The target was a cupin domain-containing protein from Pseudomonadota.

Target sequence: MNNHSEKFCISRAKNATFENDQFRTWLSARDLGLATATNGAFGAQVTRAKELGHSTGKHYHEMTFQMIYVLNGWVKFWYENEGEFLLEKGDFVYHPPTAAHDLLDYSADVELLEVYSPSSPETIDV

Starting nanobody, numbered sequentially like the target: EVQLQASGGGFVQPGGSLRLSCAASGYTGSIGAIGWFRQAPGKEREFVSAISTGRSGRTYYADSVKGRFTISRDNSKNTVYLQMNSLRAEDTATYYCAPLQIGILGGLYPLGDYWGQGTQVTVSS

Computed backbone of the complex, before any changes:
């Protein structure tokens, strides 16, 4: 069934709340409303760290698109077949989502804009 | 908009079992997972378990319930279940189900702050 419920969306930083990450409990995120507005075609969030000294470990997802833009602080990522990169405020990274990646380290004041498609995970294994 | 309704709570003795249900209506592809949370009086709401809405059906469990609780879904009934075994007094809480987003760092985040009424689970001897 075609659903034409896509909607205009504004997320105001002044009124925003960050929700604790329920799996990576050292992170929190502010949903930007994009998944709801696009009926799952895209998702977006701003991510902050609550604690230093953590990493995500190597992982990947079957997504068609993912990107990260550093809004504040810095983050260090490892990307399969590319190596390690330190990203600072204003830096952008796109990485094919089927390749493995790892968030290795970050500053206490890190803020990341994450945009991805679709907003739901795809099957990785059978 | 998706709506989630939790049910199936009750009174049970330690070591007993209960099965909670989370019925979805208005379900769309806008959510990445359905999760169970619980809140005991005077405590913050805490994560219990989640199941991905994708083909993989990946499951997630808080350490405190791993091995005792099993999350599953029945797509024909648009319902997610939480089978709770080996219940303990500390499992006493109001249980809520909520839609979740899965971020590209692999995290799980509640979508919005709407939680519904929940279902009470009481474990007492």
């Amino acid at each position: 069934m075609n659903n034409h419920s896509e909607k205009f969306c504004i997320s105001r930083a002044k009124n925003a709340t960050f929700e604790n990450d329920q799996f990576r409990t050292w992170l929190s995120a502010r949903d930007l409303g994009l998944a709801t507005a696009t009926n799952g075609a895209f998702g977006a969030q701003v991510t902050r760290a609550k604690e230093l000294g953590h990493s995500t470990g190597k992982h990947y997802h079957e997504m068609t698109f993912q990107m990260i833009y550093v809004l504040n602080g810095w983050v260090k990522f490892w990307y399969e077949n590319e190596g390690e990169f330190l990203l600072e405020k204003g830096d952008f990274v796109y990485h094919p989502p089927t390749a493995a990646h790892d968030l290795l380290d970050y500053s206490a004041d890190v803020e990341l804009l994450e945009v991805y498609s679709p907003s739901s995970p795809e099957t990785i294994d059978v | 908009e998706v709506q989630l309704q939790a049910s199936g709570g009750g009174f049970v003795q330690p070591g007993g079992s209960l099965r909670l249900s989370c019925a979805a209506s208005g379900y769309t592809g806008s959510i990445g997972a359905i999760g169970w949370f619980r809140q005991a009086p005077g405590k913050e709401r805490e994560f219990v378990s989640a199941i991905s809405t994708g083909r993989s059906g990946r499951t997630y469990y808080a350490d405190s319930v791993k091995g005792r609780f099993t999350i599953s879904r029945d797509n024909s009934k648009n319902t997610v279940y939480l089978q709770m075994n080996s219940l303990r007094a500390e499992d006493t809480a109001t249980y809520y189900c909520a839609p979740l987003q899965i971020g590209i760092l692999g995290g799980l985040y509640p979508l919005g702050d709407y939680w519904g009424q929940g279902t009470q689970v009481t474990v007492s001897s």

All structures and binding outcomes here were computed, and none was tested by experiment.

## Mutant 1

Taken together, S52G in CDR2 and I102E in CDR3 were predicted to disfavor binding. The binder's Ile102 had packed against target Pro121, which Ser52 only grazed. Placing a charge against that nonpolar ring may have been costly, but the mutant could not be positioned reliably. The starting design remained the running best.

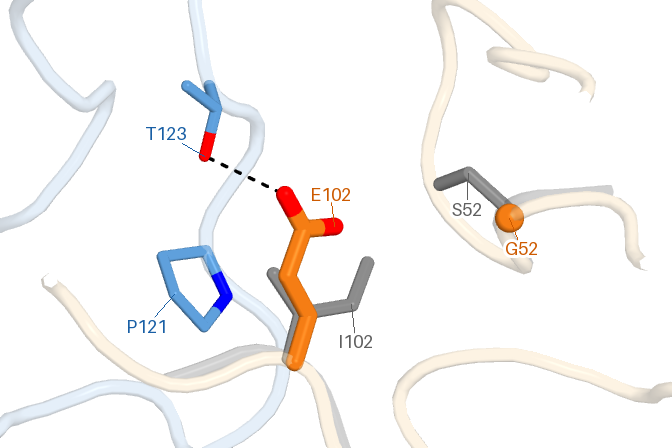
S52G and I102E near target Pro121 and Thr123, with old side chains gray, new ones orange and target residues blue. The close-ups each come from a single predicted structure, whose polar contacts are dashed; only those that persist from model to model count as bonds in the text.

## Mutant 2

The Q101R mutant, altered in CDR3, was predicted to bind more tightly than the running best. The binder's Gln101 had only brushed the target, whereas arginine formed a salt bridge with target Asp31 and a hydrogen bond to Gln45. Its reach and positive charge probably outweighed the contacts lost elsewhere. Q101R was carried forward.

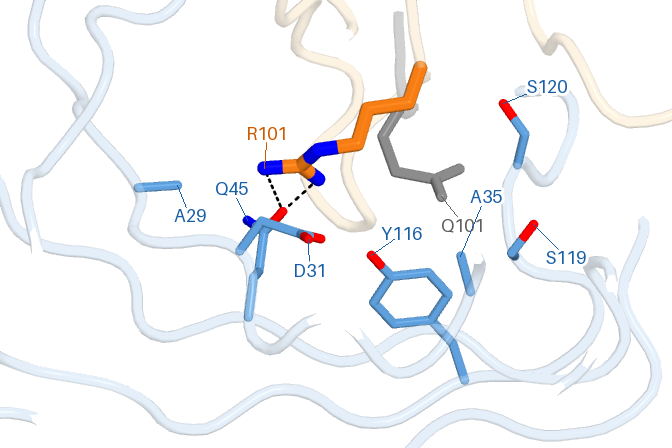
Q101R with target Asp31, Gln45 and Tyr116.

## Mutant 3

In this model, R101L, L108F and Y109V left the binder worse at binding, and they were dropped. Leucine could not replace Arg101's salt bridge. The binder's Leu108 had packed on target Phe23, and Tyr109 had lain across target residues 19–21, 28 and 29, hydrogen-bonding to Asp21. Valine was presumably too short for that role, though no dependable pose emerged.

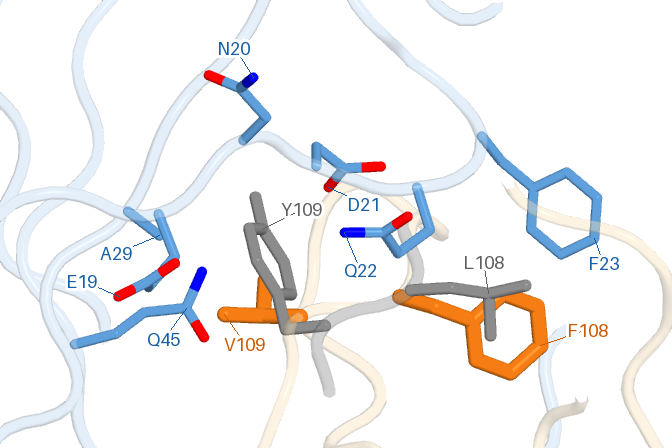
L108F and Y109V beside target Asn20, Asp21, Gln22 and Phe23.

## Mutant 4

Together, R58N, R101L and I104V were predicted to disfavor binding strongly and were discarded. They removed the arginines that paired with target Asp125 and Asp31, and shortened a CDR3 side chain nestled against target Met63, Gln66, Glu114 and Tyr116. Any of these losses could have mattered, and the mutant's placement was uncertain.

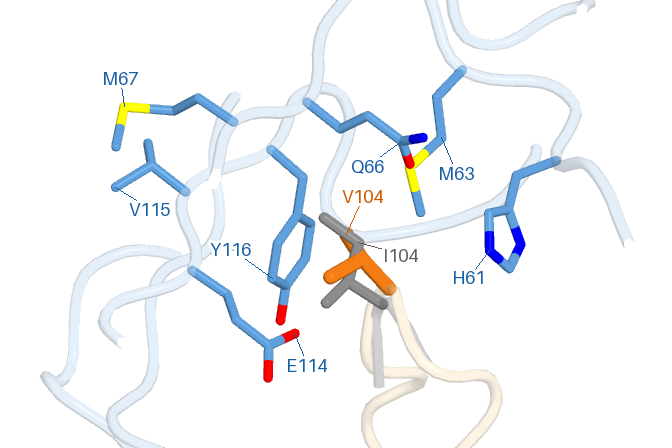
I104V among target Met63, Gln66, Glu114 and Tyr116.

## Mutant 5

The mutant with A33I in CDR1 and S56T in CDR2 was predicted to bind more tightly than the running best, and replaced it. The binder's Ile33 reached target Ser120, where alanine had made no lasting contact. Its Thr56 kept serine's hydrogen bonds to target Glu122 and added packing against Glu122 and Ile124. Either gain in nonpolar contact might have helped.

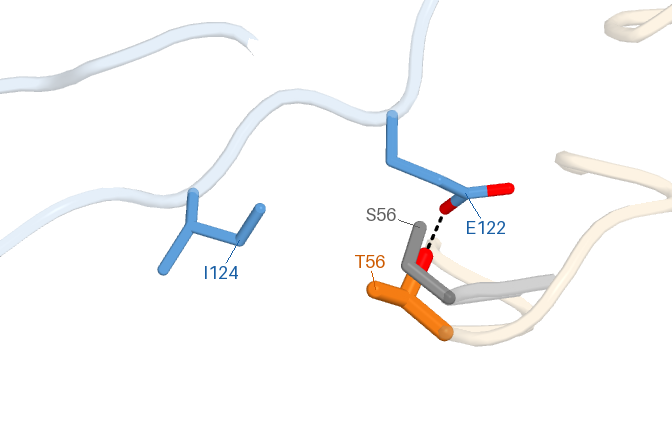
S56T beside target Glu122 and Ile124.

## Mutant 6

In this model, T56S, I102E and Y109F left the binder far worse at binding, so none was kept. Its Ser56 lost threonine's packing and backbone hydrogen bond. Glu102 hydrogen-bonded to target Thr123 but gave up isoleucine's packing and backbone pairing with Ser119. Phe109 preserved the ring contacts but lacked the hydroxyl that had bonded to target Asp21.

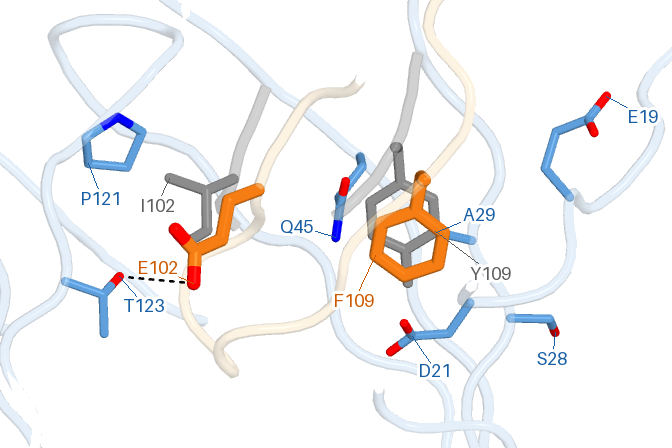
Y109F and I102E with target Asp21, Ser28, Pro121 and Thr123.

## Mutant 7

As a set, G32L, R101M and G106E were predicted to disfavor binding and were rejected. The binder's Leu32 lost glycine's backbone hydrogen bond to target Ser120, and Met101 touched target Asp31 without arginine's polar bonds. Glu106 gained a salt bridge to target Arg24 but also approached Asp125, whose like charge may have offset the gain.

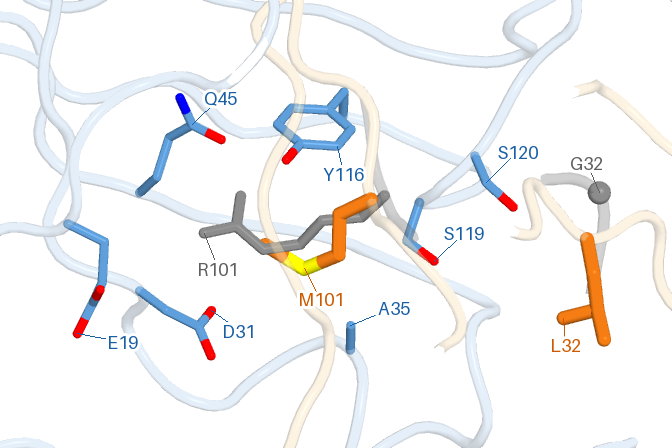
R101M and G32L with target Asp31, Gln45, Tyr116 and Ser120.

## Mutant 8

The I33E and S52H mutant was predicted to bind less tightly than the running best, which stood. The binder's Glu33 traded packing on target Ser120 for a hydrogen bond, while His52 kept serine's bond to target Glu122 and added packing. Nearby, binder Gly54 and Arg55 lost contacts with Glu122, suggesting that the new side chains had unsettled CDR2.

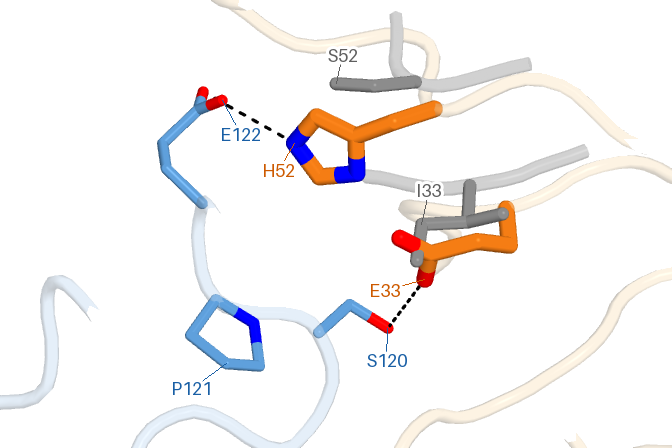
I33E and S52H along target Ser120, Pro121 and Glu122.

## Mutant 9

In this model, T53L left the binder no better or worse at binding. Neither threonine nor leucine at this CDR2 position held a steady contact with the target, which probably explained the tolerance. The running best was unchanged.

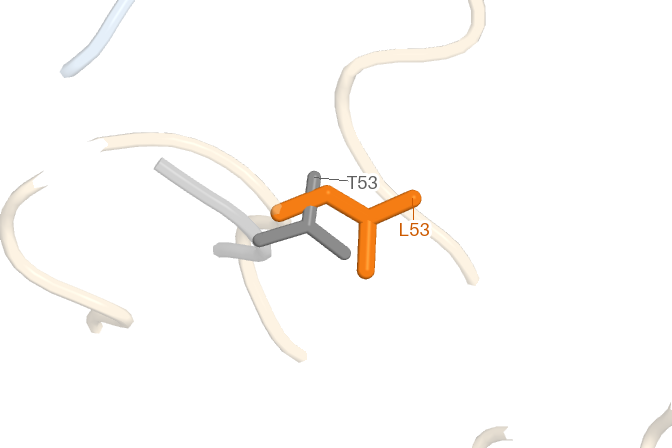
T53L, with no target residue close enough to be drawn.

## Mutant 10

Taken on its own, I102F was predicted to disfavor binding strongly and was dropped. The binder's Phe102 still packed on target Pro121 and Thr123, but its backbone bonded to Tyr116 instead of pairing with Ser119. Binder Ile33, Arg55 and Thr56 also lost contacts. The ring seemed too bulky to preserve the fit along this target loop.

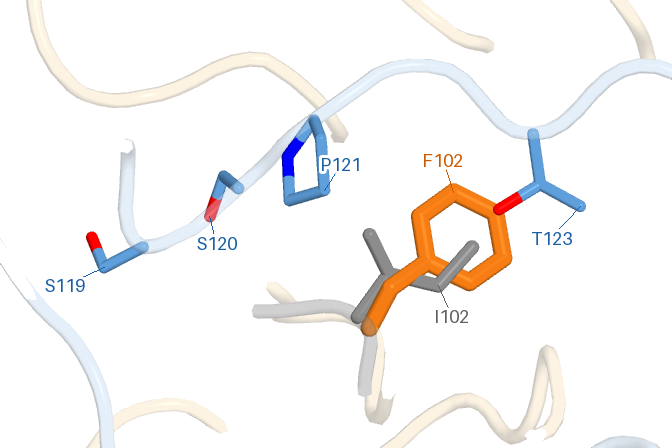
I102F against target Ser119, Pro121 and Thr123.

## Mutant 11

The G57D and L105W mutant was predicted to bind far less tightly than the running best and was discarded. The binder's Leu105 had occupied a hydrophobic site formed by target Leu27, Phe77 and Leu103, while Gly57 lay near target Glu122. Tryptophan may have overfilled the site, or aspartate repelled the glutamate, but no trustworthy pose was available to tell.

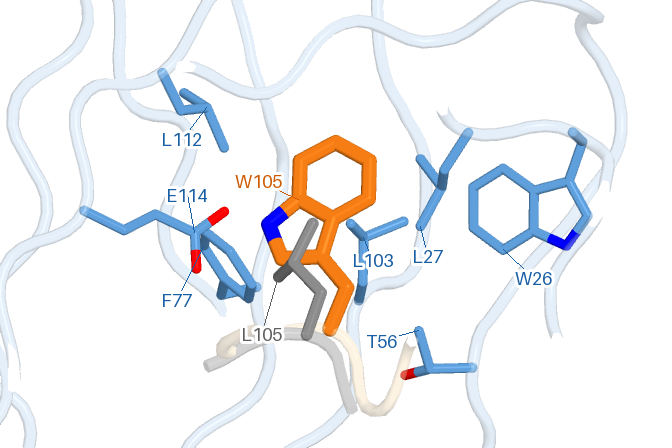
L105W among target Leu27, Phe77 and Leu103.

## Mutant 12

In this model, I33V, R101M and I102E left the binder far worse at binding, and none was retained. Its Val33 scarcely reached target Ser120, and Met101 again lacked arginine's polar bonds. Glu102 kept the backbone pairing with target Ser119 and bonded to Thr123, but lost isoleucine's packing. Those hydrogen bonds apparently could not offset the combined losses.

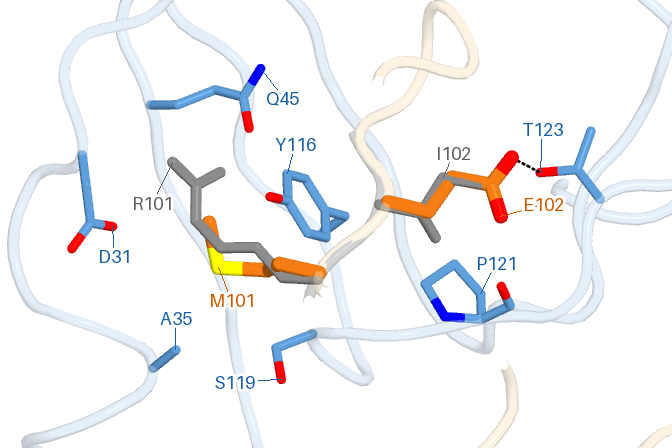
R101M and I102E with target Asp31, Ser119, Pro121 and Thr123.

## Mutant 13

Jointly, G54V and G107E were predicted to disfavor binding strongly and were rejected. The binder's Val54 exchanged a backbone hydrogen bond to target Glu122 for packing. Glu107, replacing a glycine with little contact, bonded to target Gln45 and Thr47 but sat near Glu114, while binder Tyr109 lost its bond to target Asp21. Repulsion or crowding may have outweighed the new contacts.

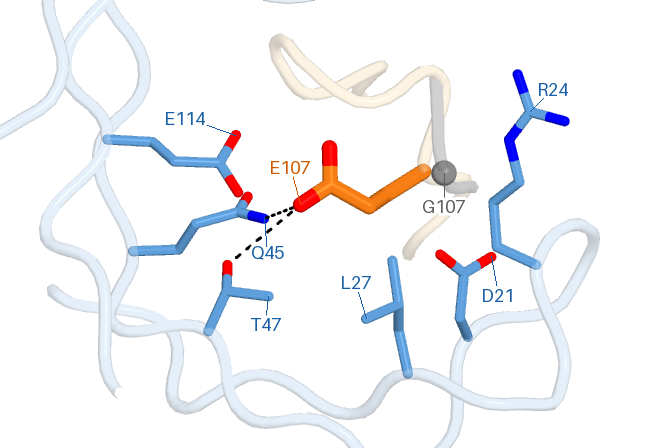
G107E near target Asp21, Gln45, Thr47 and Glu114.

## Mutant 14

The I31P, T53L and G103S mutant was predicted to bind more tightly and became the running best. In CDR1, Pro31 packed along target Ser120, Pro121 and Glu122, where isoleucine had only grazed Ser120. The binder's Leu53 still made no steady contact, and Ser103 touched the target as lightly as glycine had. Proline offered the likeliest explanation, although it was not tested alone.

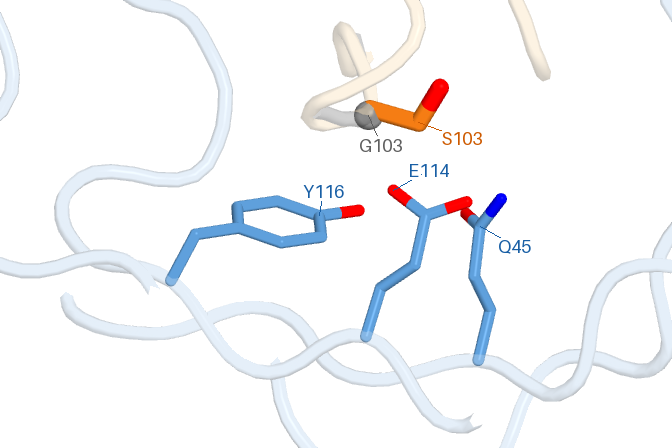
G103S near target Gln45, Glu114 and Tyr116.

## Mutant 15

In this model, S103K, G106S and G107K left the binder far worse at binding, and they were abandoned. All three original CDR3 residues were small and only skimmed the target. Larger ones may have crowded the site or distorted the loop, but the pose was too uncertain to show this.

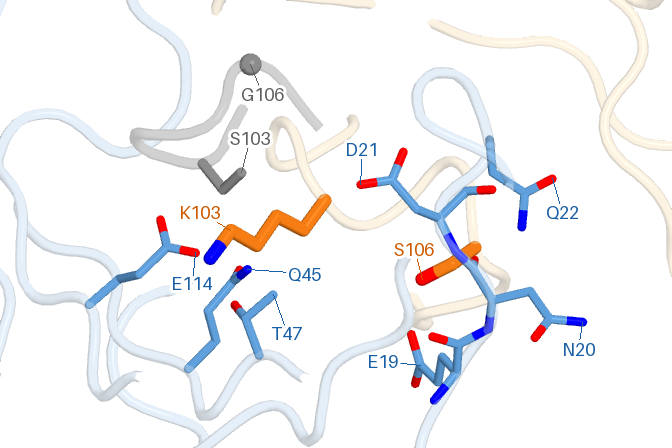
S103K and G106S, laid onto the earlier design's pose, near target Asp21, Gln45 and Glu114.

## Mutant 16

Together, the reversions P31I and T56S were predicted to disfavor binding strongly and were not kept. The binder's Ile31 lost proline's contacts, and Ser56 retained only a side-chain hydrogen bond to target Glu122. Binder Ile33, Arg55 and Arg58 also lost contacts, suggesting a general loosening around the same target loop.

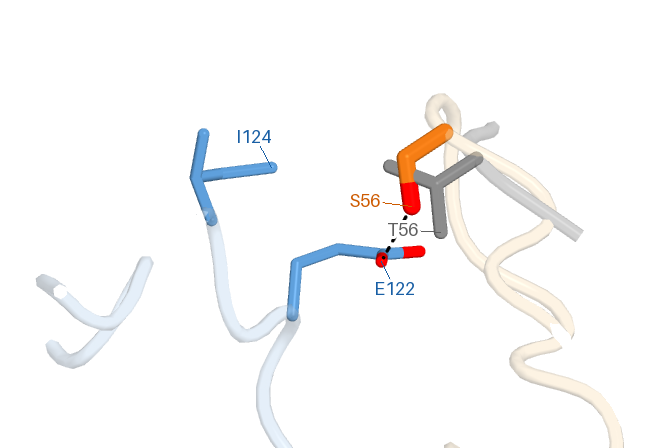
T56S beside target Glu122 and Ile124.

## Mutant 17

The T56N and R101N mutant was predicted to bind far less tightly than the running best, which stood. The binder's Asn56 kept the packing and backbone bond to target Glu122 but lost the side-chain bond. Asn101 bonded to target Ser119 but no longer engaged Asp31, Gln45 or Tyr116, probably because it lacked arginine's length and charge.

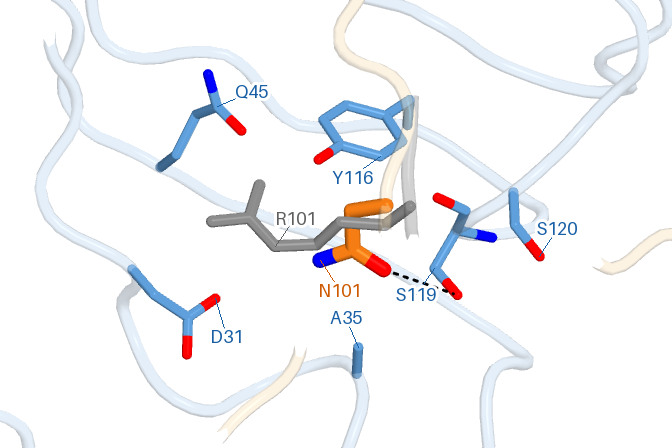
R101N with target Asp31, Gln45, Tyr116 and Ser119.

## What the target favored

Mutant 14 was the overall best, with a confidently modelled interface and far better predicted binding than the start. It carried I31P, A33I, T53L, S56T, Q101R and G103S.

Final sequence: EVQLQASGGGFVQPGGSLRLSCAASGYTGSPGIIGWFRQAPGKEREFVSAISLGRTGRTYYADSVKGRFTISRDNSKNTVYLQMNSLRAEDTATYYCAPLRISILGGLYPLGDYWGQGTQVTVSS

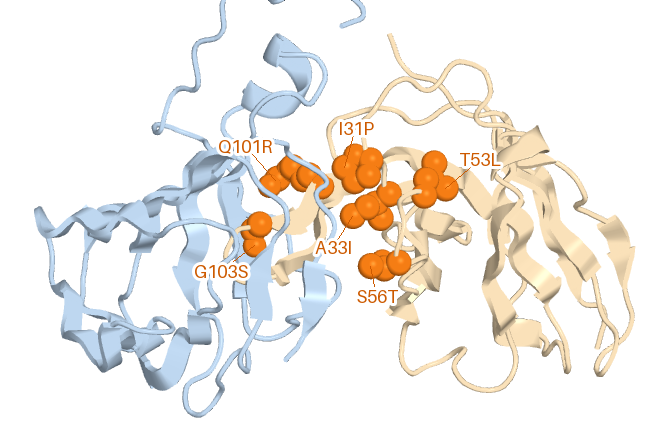
The final complex, with the target pale blue, the binder pale orange and the side chains that differ from the start as orange spheres.

In CDR3, the predictions favored a long, positive side chain at 101 to reach target Asp31, and isoleucine rather than an aromatic residue at 102, beside target Ser119 and Thr123. These were the preferences established by single mutations. The favored designs also kept aliphatic Ile104 against target Met63 and Tyr116, Leu105 in the hydrophobic site, Leu108 on target Phe23, and Tyr109 with its hydroxyl at target Asp21.

Along target residues 120–125, the predictions favored nonpolar packing from binder Pro31 and Ile33, hydroxyls at 52 and 56 for target Glu122, and Arg58 opposite target Asp125. Framework Phe37, Phe47 and Tyr60 packed on target Gln22 and Phe23 but were never varied, and binder position 53 tolerated either residue tried.

On the weaker evidence of combined mutations, the predictions argued against replacing the binder's glycines at 32, 54, 57, 106 and 107, putting lysine at 103, trading nonpolar packing for glutamate, or adding negative charge near the target's acidic residues.